Mutations in a minibinder against NHP2-like protein 1

The binder covers a helical surface of NHP2-like protein 1 where leucines, a proline and a histidine lie between acidic side chains. Its footprint extends to a loop near the target's N terminus and to the C-terminal tail. The binder is a 64-residue minibinder that meets this surface with two helices.

Target sequence: MTEAEVNPKAYPLADAQLTKTLLDLVQQSCNYKQLRKGANEATKTLNRGIAEFIVMAADAEPLEIILHLPLLCEDKNVPYVFVRSKQALGRACGVSRPVIACSITIKEGSQLKPQIQSVQQAIERLLV

Starting binder sequence: SERLRILKEKLPFHKMLLEIFQGMAEEAKRRGESEELIRLYESYVELARKVIAELEEMIREEEQ

Computed backbone of the complex, before any changes:
């Protein structure tokens, strides 16, 4: 497992333990139809106010194509985090191609709400 | 405080994003890219300025 080169602009970056939790949550969100895949789709959910959580990939090339997402998230008060691998994020999203960003969306009565809240709290602690 | 530390960590990150999007807007103008793309990058510059101002205000309030 290489740790050698992560773009410092990919802030905040999930550690290995949080990454596993995040990817599991992404996969479950996809199964519950609470996932939008892609940077454009993530942007739309933020603008529409239906995003609960944004996950991005630190190895997007160029990374700048997704750096507007942290800005939107701060403006909309939506938690966000980077994972290391767009390939891993793509697999969690249930597709055979890389995914550089995705959005977990708000759904009333969702069975995932406790897990989403737990991960949101973990992300807030990541900055400390 | 813990909240103050978080805010102070975020501020330089968003200042860096401001510089990135300012550079992208300038490069787009230099290359003669579409007006639509230039306006998009400039909108992200404005958003970064807004976020920075909000973070600075929150820091100021937290230190009082």
């Amino acid at each position: 497992m290489t740790e050698a080169e992560v773009n410092p602009k990919a802030y905040p970056l999930a550690d290995a333990q949080l990454t596993k939790t995040l990817l599991d949550l992404v996969q479950q969100s996809c199964n519950y139809k609470q996932l939008r895949k892609g940077a454009n789709e993530a942007t739309k959910t933020l603008n529409r106010g239906i995003a609960e959580f944004i996950v991005m990939a630190a190895d997007a090339e160029p990374l700048e194509i997704i750096l507007h997402l942290p800005l939107l998230c701060e403006d909309k008060n939506v938690p966000y985090v980077f994972v290391r691998s767009k390939q891993a994020l793509g697999r969690a999203c249930g597709v055979s191609r890389p995914v550089i960003a995705c959005s977990i969306t708000i759904k009333e009565g969702s069975q995932l709400k406790p897990q989403i809240q737990s991960v949101q709290q973990a992300i807030e602690r990541l900055l400390v | 405080s813990e909240r103050l530390r978080i805010l102070k960590e975020k501020l330089p990150f968003h200042k860096m994003l401001l510089e990135i999007f300012q550079g992208m807007a300038e490069e787009a103008k230099r290359r003669g890219e579409s007006e639509e793309l230039i306006r998009l990058y400039e909108s992200y510059v404005e958003l970064a300025r807004k976020v920075i101002a909000e973070l600075e205000e929150m820091i100021r309030e937290e230190e009082q």

All complexes here are modeled, and the binding outcomes drawn from them are predictions, not measurements. Every mutation is in the binder. Each candidate is made from and compared with the current lead, initially the starting design.

Per the model, Phe13 to Asn with Leu47 to Ala probably lowers affinity sharply. Phe13, on the first helix, rests against target Tyr11 and Pro70, while Leu47, on the second, meets target Leu71, Leu72 and Asp75. The candidate has no reliable modeled position. Shrinking two hydrophobic side chains is a plausible cause, though their shares cannot be separated.

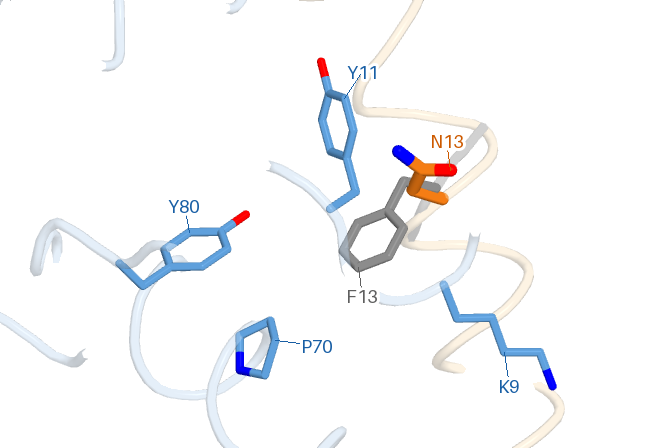
Phe13 to Asn near target Tyr11 and Pro70, with the old side chain gray, the new one orange and target residues blue. These views use one predicted model apiece and draw its polar contacts as dashes; the text counts only contacts that most of the models share.

The Phe13 to Glu substitution reduces predicted affinity. The model cannot place this binder with confidence. A charged carboxylate is presumably a poor replacement for a ring lying against target Tyr11 and Pro70.

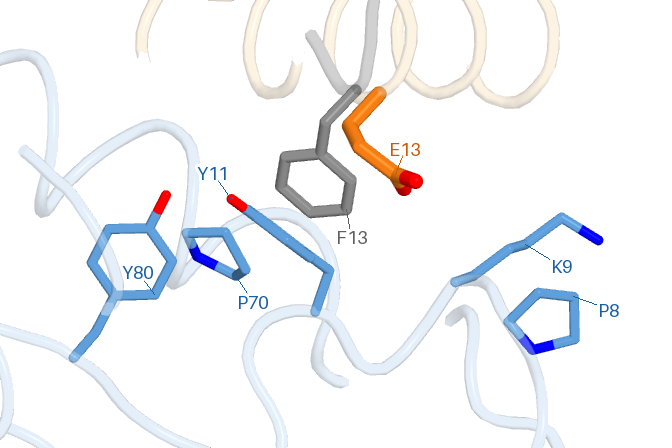
Phe13 to Glu near target Lys9, Tyr11 and Pro70.

If we introduce Phe13 to Trp, we expect looser binding. Tryptophan keeps the contact with target Tyr11 but trades target Pro70 for Lys9. Being aromatic is apparently not enough, and the larger ring may fit this site less well.

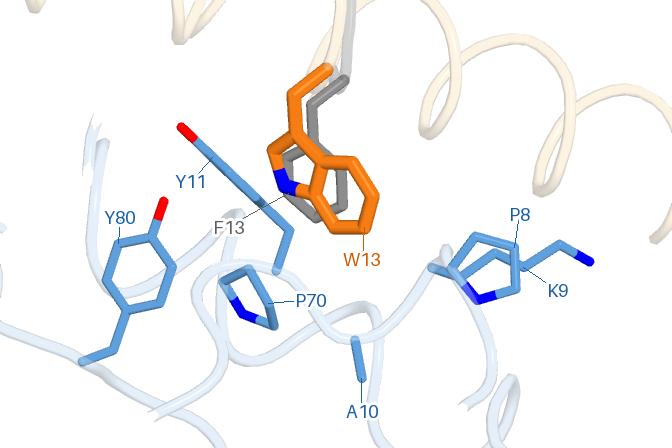
Phe13 to Trp near target Lys9, Tyr11 and Pro70.

According to the model, Ile20 to Trp probably lowers affinity a great deal. Ile20, on the first helix, touches target Lys9. The variant yields no dependable complex, so crowding by the bulky indole is only a guess.

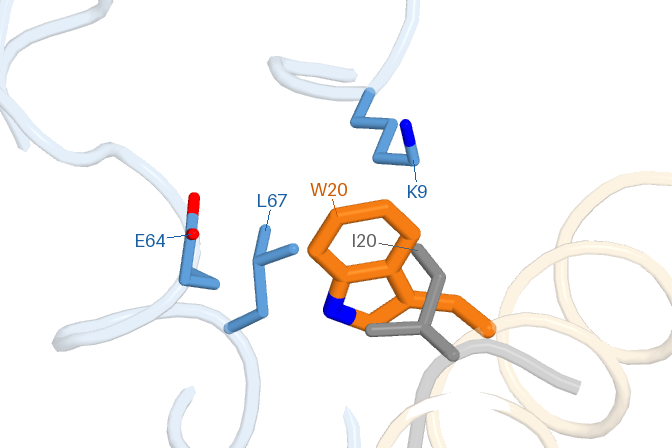
Ile20 to Trp near target Lys9, Glu64 and Leu67.

The paired Glu9 to Met and Phe21 to Thr substitutions, both on the first helix, reduce computed affinity. Met9 settles against target Leu127, which Glu9 only grazes. However, Phe21 covers target Leu67, His68 and Leu71, whereas Thr21 hardly reaches Leu71, and binder Met24 also leaves target Glu64. The lost aromatic cover may outweigh the gains, which include binder Ile20 reaching target Leu67.

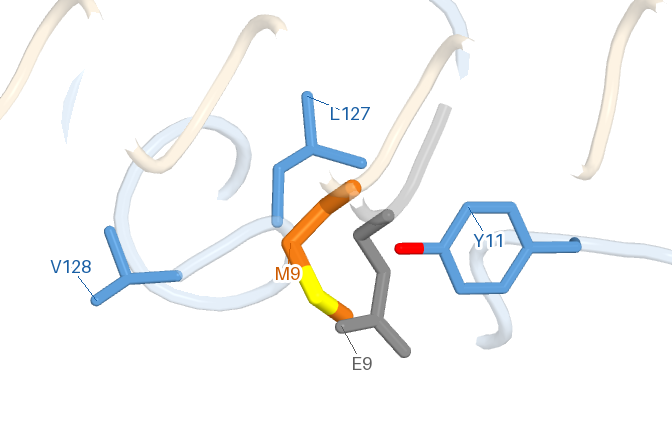
Glu9 to Met near target Tyr11, Leu127 and Val128.

With Tyr44 to Ser, we expect much looser binding. Tyr44 extends from the second helix to lie against target His68, and the serine variant cannot be docked reliably. Serine keeps a hydroxyl but is probably too short to stand in for the ring.

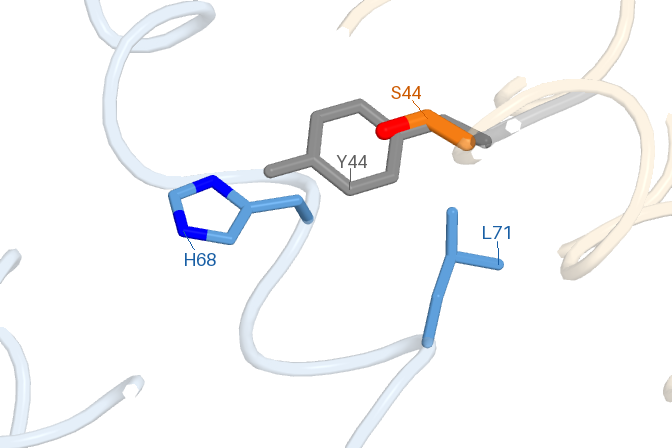
Tyr44 to Ser near target His68 and Leu71.

Per the model, Phe21 to Ile with Leu47 to Arg probably lowers affinity steeply. Both original side chains touch target Leu71, one from each helix. The new arrangement is uncertain, and either losing the ring or bringing a charge next to the target's leucines could be responsible.

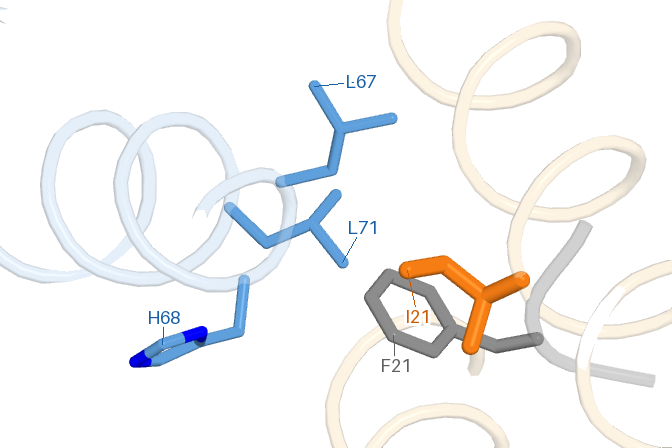
Phe21 to Ile near target Leu67, His68 and Leu71.

Together, the Leu17 to Lys and Ala48 to Met substitutions greatly reduce predicted affinity. Leu17, on the first helix, lies over target Leu67 and Leu71, and Ala48, on the second, also meets Leu71. No trustworthy complex emerges. Burying a lysine would be costly, although the longer methionine may contribute too.

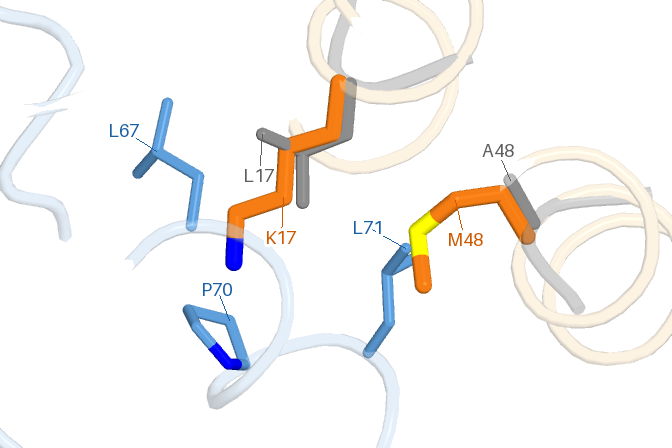
Leu17 to Lys and Ala48 to Met, overlaid on the earlier design's pose, near target Leu67, Pro70 and Leu71.

If we introduce His14 to Phe, we expect much tighter binding. His14, on the first helix, contacts target Leu71 and Glu74, and phenylalanine keeps both while adding Pro70. A wholly nonpolar ring likely suits the proline and leucine better than a polar imidazole does. This candidate becomes the current lead.

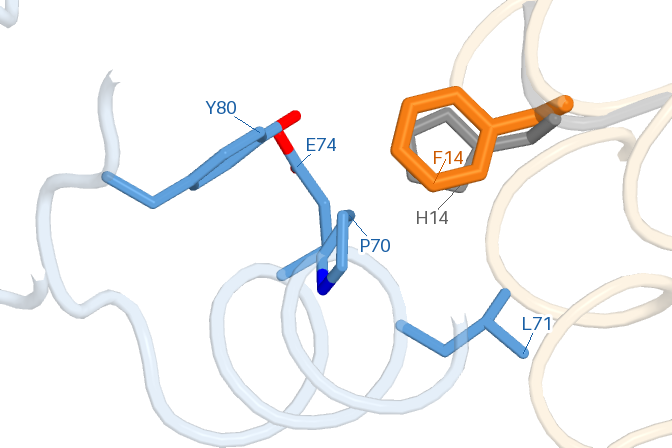
His14 to Phe near target Pro70, Leu71 and Glu74.

In the model, Phe13 to His with Ala48 to Leu probably leaves affinity about the same. His13 keeps target Tyr11 and exchanges Pro70 for Lys9. Leu48 presses on target Leu71, which alanine only brushes in the current lead, but binder Phe14 and Phe21 both lose that leucine, and Phe14 also loses target Pro70. Gains and losses may cancel, and neither mutation is kept.

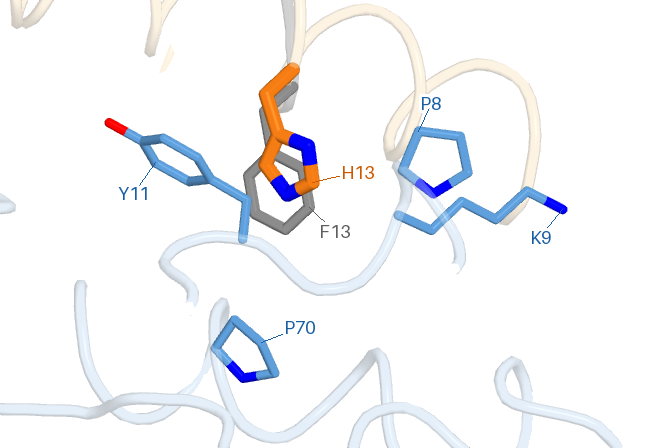
Phe13 to His near target Lys9, Tyr11 and Pro70.

The Ile6 to Phe substitution reduces modeled affinity. Early in the first helix, Ile6 touches both Leu127 and Val128 of the target's tail. Phenylalanine holds only Leu127, while binder Glu2 picks up target Val128. The compact, branched side chain seems the better match for the tail.

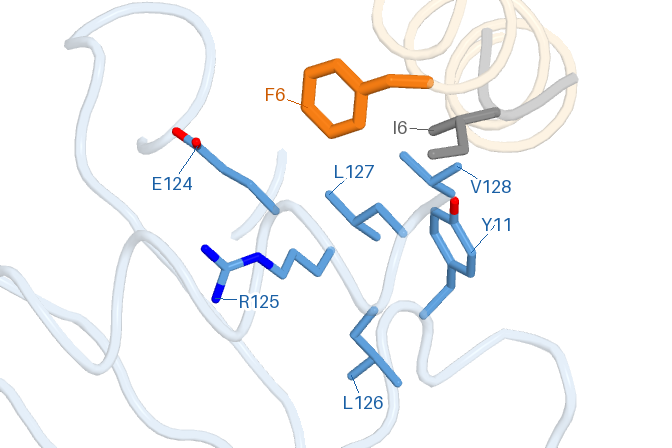
Ile6 to Phe near target Leu126, Leu127 and Val128.

With Phe13 to Glu and Tyr44 to Phe, we expect looser binding. Glu13 retains target Tyr11 but loses Pro70, and Phe44 retains target His68 but loses Leu71. Glu13 alone is unfavorable in the starting design, so this pair says little about whether the hydroxyl of Tyr44 matters.

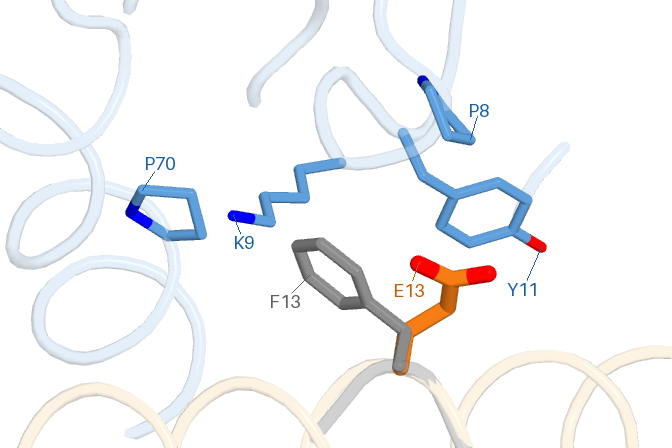
Phe13 to Glu near target Pro8, Lys9, Tyr11 and Pro70.

Per the model, Lys10 to Val probably lowers affinity sharply. Lys10, on the first helix, lies along target Tyr11, forms a salt bridge with target Glu74 and hydrogen bonds to the backbone of target Leu127. Valine, short and uncharged, keeps just a glancing contact with Tyr11. Losing both polar links likely explains much of the drop.

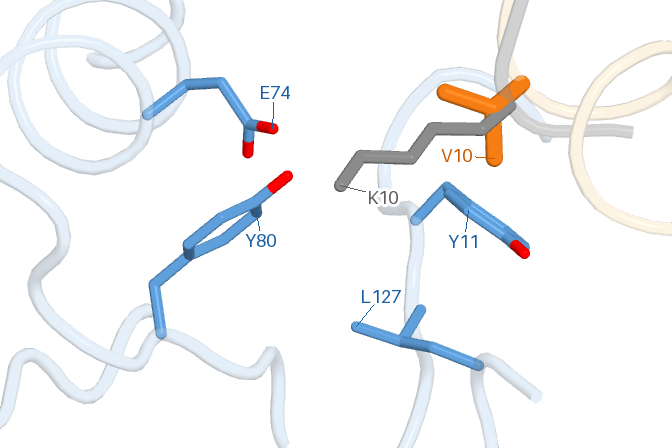
Lys10 to Val near target Tyr11, Glu74 and Leu127.

The Ile20 to Gln substitution reduces predicted affinity. Glutamine replaces packing against target Lys9 with a hydrogen bond and touches target Glu64, which binder Met24 in turn loses. A hydrogen bond at the rim competes with water and may not repay the lost nonpolar contact.

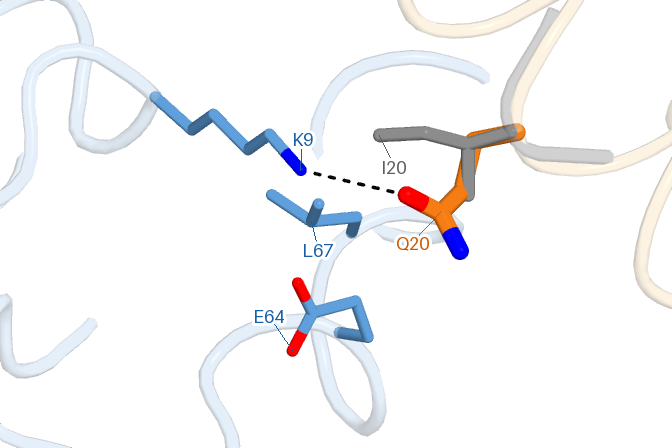
Ile20 to Gln near target Lys9, Glu64 and Leu67.

If we introduce Lys10 to Ile and Met16 to Glu, we expect far looser binding. Glu16, on the first helix, preserves methionine's contact with target Lys9 and adds a salt bridge to it. Ile10, like valine, gives up the links to target Glu74 and Leu127 and scarcely meets Tyr11. The new bridge apparently cannot make up for that.

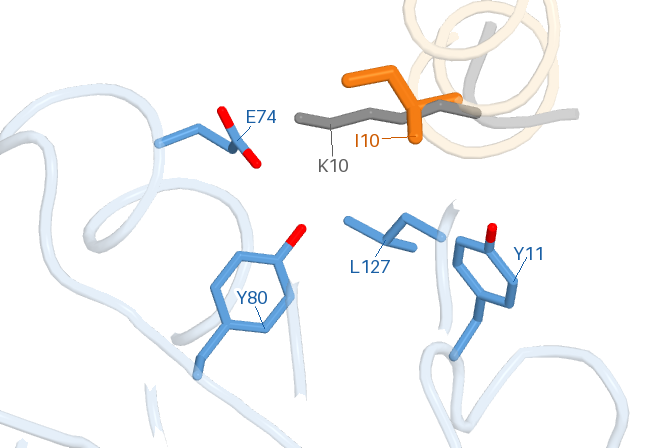
Lys10 to Ile near target Tyr11, Glu74 and Leu127.

According to the model, Glu9 to Lys with Leu17 to Ile probably boosts affinity. Both positions keep their partners: target Tyr11 for position 9, and target Leu67 and Leu71 for position 17. Elsewhere, binder Ile6, Lys10 and Phe13 gain packing with target Leu126, Leu127 and Lys9 respectively, while binder Ile20 leaves target Lys9. This suggests a subtle reseating of the helix, for which neither mutation can be credited alone. Both join Phe14 in the current lead.

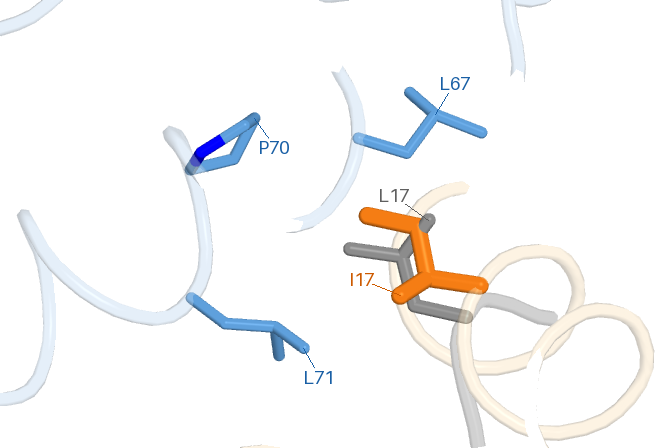
Leu17 to Ile near target Leu67, Pro70 and Leu71.

The Lys10 to Met substitution reduces computed affinity. Methionine still lies against target Tyr11, but loses the salt bridge to target Glu74 and both the packing and the hydrogen bond with target Leu127. Since the two side chains are similar in shape, this points to the importance of lysine's charged tip.

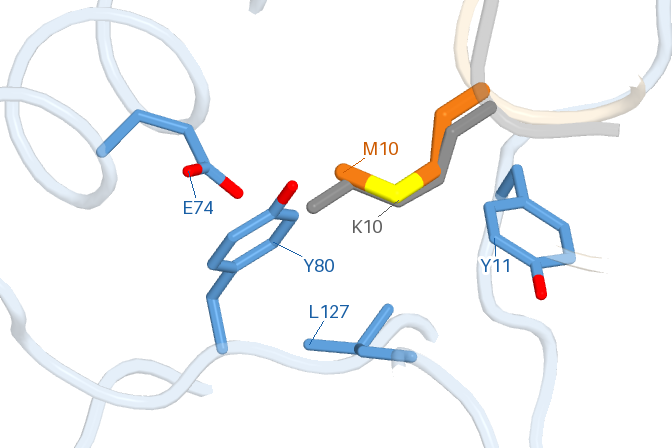
Lys10 to Met near target Tyr11, Glu74 and Leu127.

With Phe13 to Leu, we expect looser binding. In the current lead, Phe13 nestles among target Lys9, Ala10, Tyr11, Leu67, Pro70 and Phe82. Leucine reaches only Tyr11, suggesting that hydrophobicity without a broad, flat ring leaves the site underfilled.

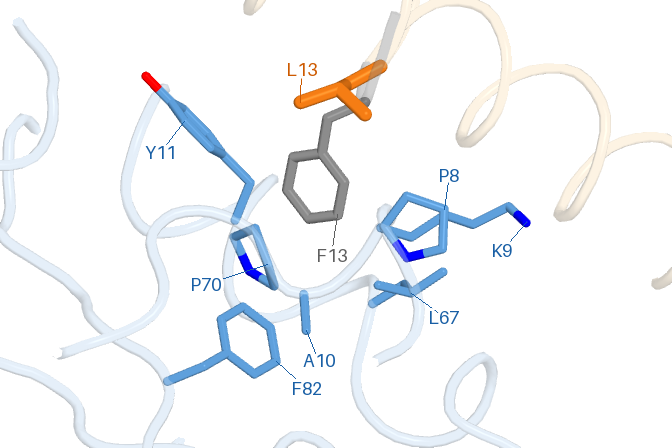
Phe13 to Leu near target Tyr11, Leu67, Pro70 and Phe82.

Per the model, Ile20 to Val probably has little effect on affinity. Ile20 now rests on target Glu64, and valine keeps that contact while adding target Leu67. Binder Met16 and Ile17 also gain target Leu67 and Pro70 respectively. The extra contacts bring no clear benefit, though a smaller branched residue seems tolerated. Ile20 stays.

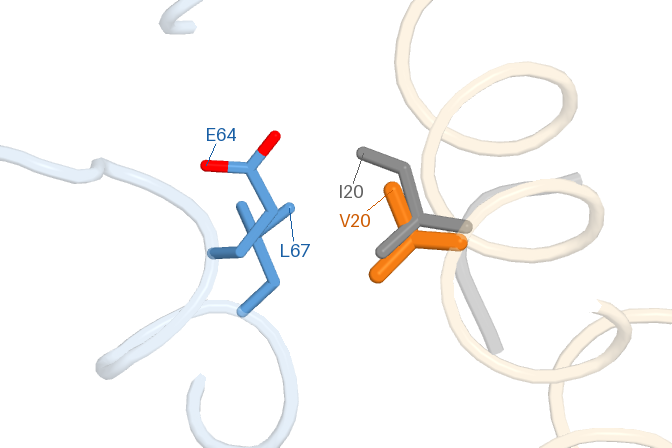
Ile20 to Val near target Glu64 and Leu67.

The best design overall carries Glu9 to Lys, His14 to Phe and Leu17 to Ile. It is predicted to bind far better than the starting design, and its interface is modeled with confidence.

Final binder sequence: SERLRILKKKLPFFKMILEIFQGMAEEAKRRGESEELIRLYESYVELARKVIAELEEMIREEEQ

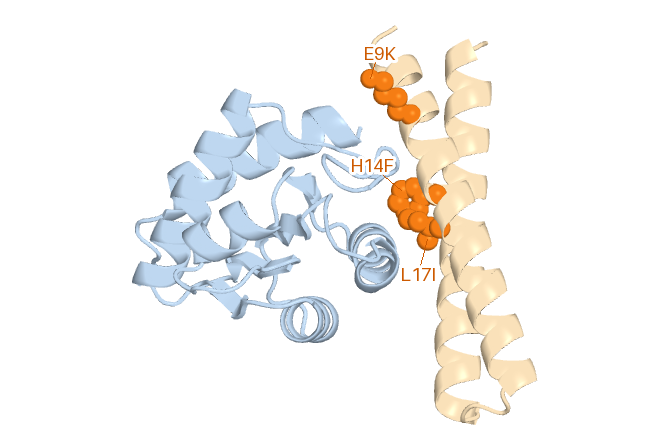
The whole final complex, with the target pale blue, the binder pale orange and side chains that differ from the start as orange spheres.

The predictions favor a binder that covers target Leu67, Pro70 and Leu71 with well-fitted nonpolar side chains. On the binder's first helix, that means phenylalanine at 14, the clearest single gain, phenylalanine at 13 facing target Tyr11, an aliphatic residue at 17 and probably phenylalanine at 21. The second helix supports this patch with the ring of Tyr44 against target His68 and with Leu47. The evidence for positions 17, 21 and 47 comes only from paired mutations, as does the benefit of binder Lys9 alongside Ile17.

Around that patch, the predictions favor binder Lys10 linking target Glu74 to the backbone of target Leu127, isoleucine at 6 against the tail, and isoleucine or valine at 20. They argue against uncharged replacements at 10, bulky rings at 6 or 20, glutamine at 20, serine at 44, and glutamate, leucine or tryptophan at 13. They also give no support to adding a polar contact at the rim at the expense of existing packing or the links made by Lys10.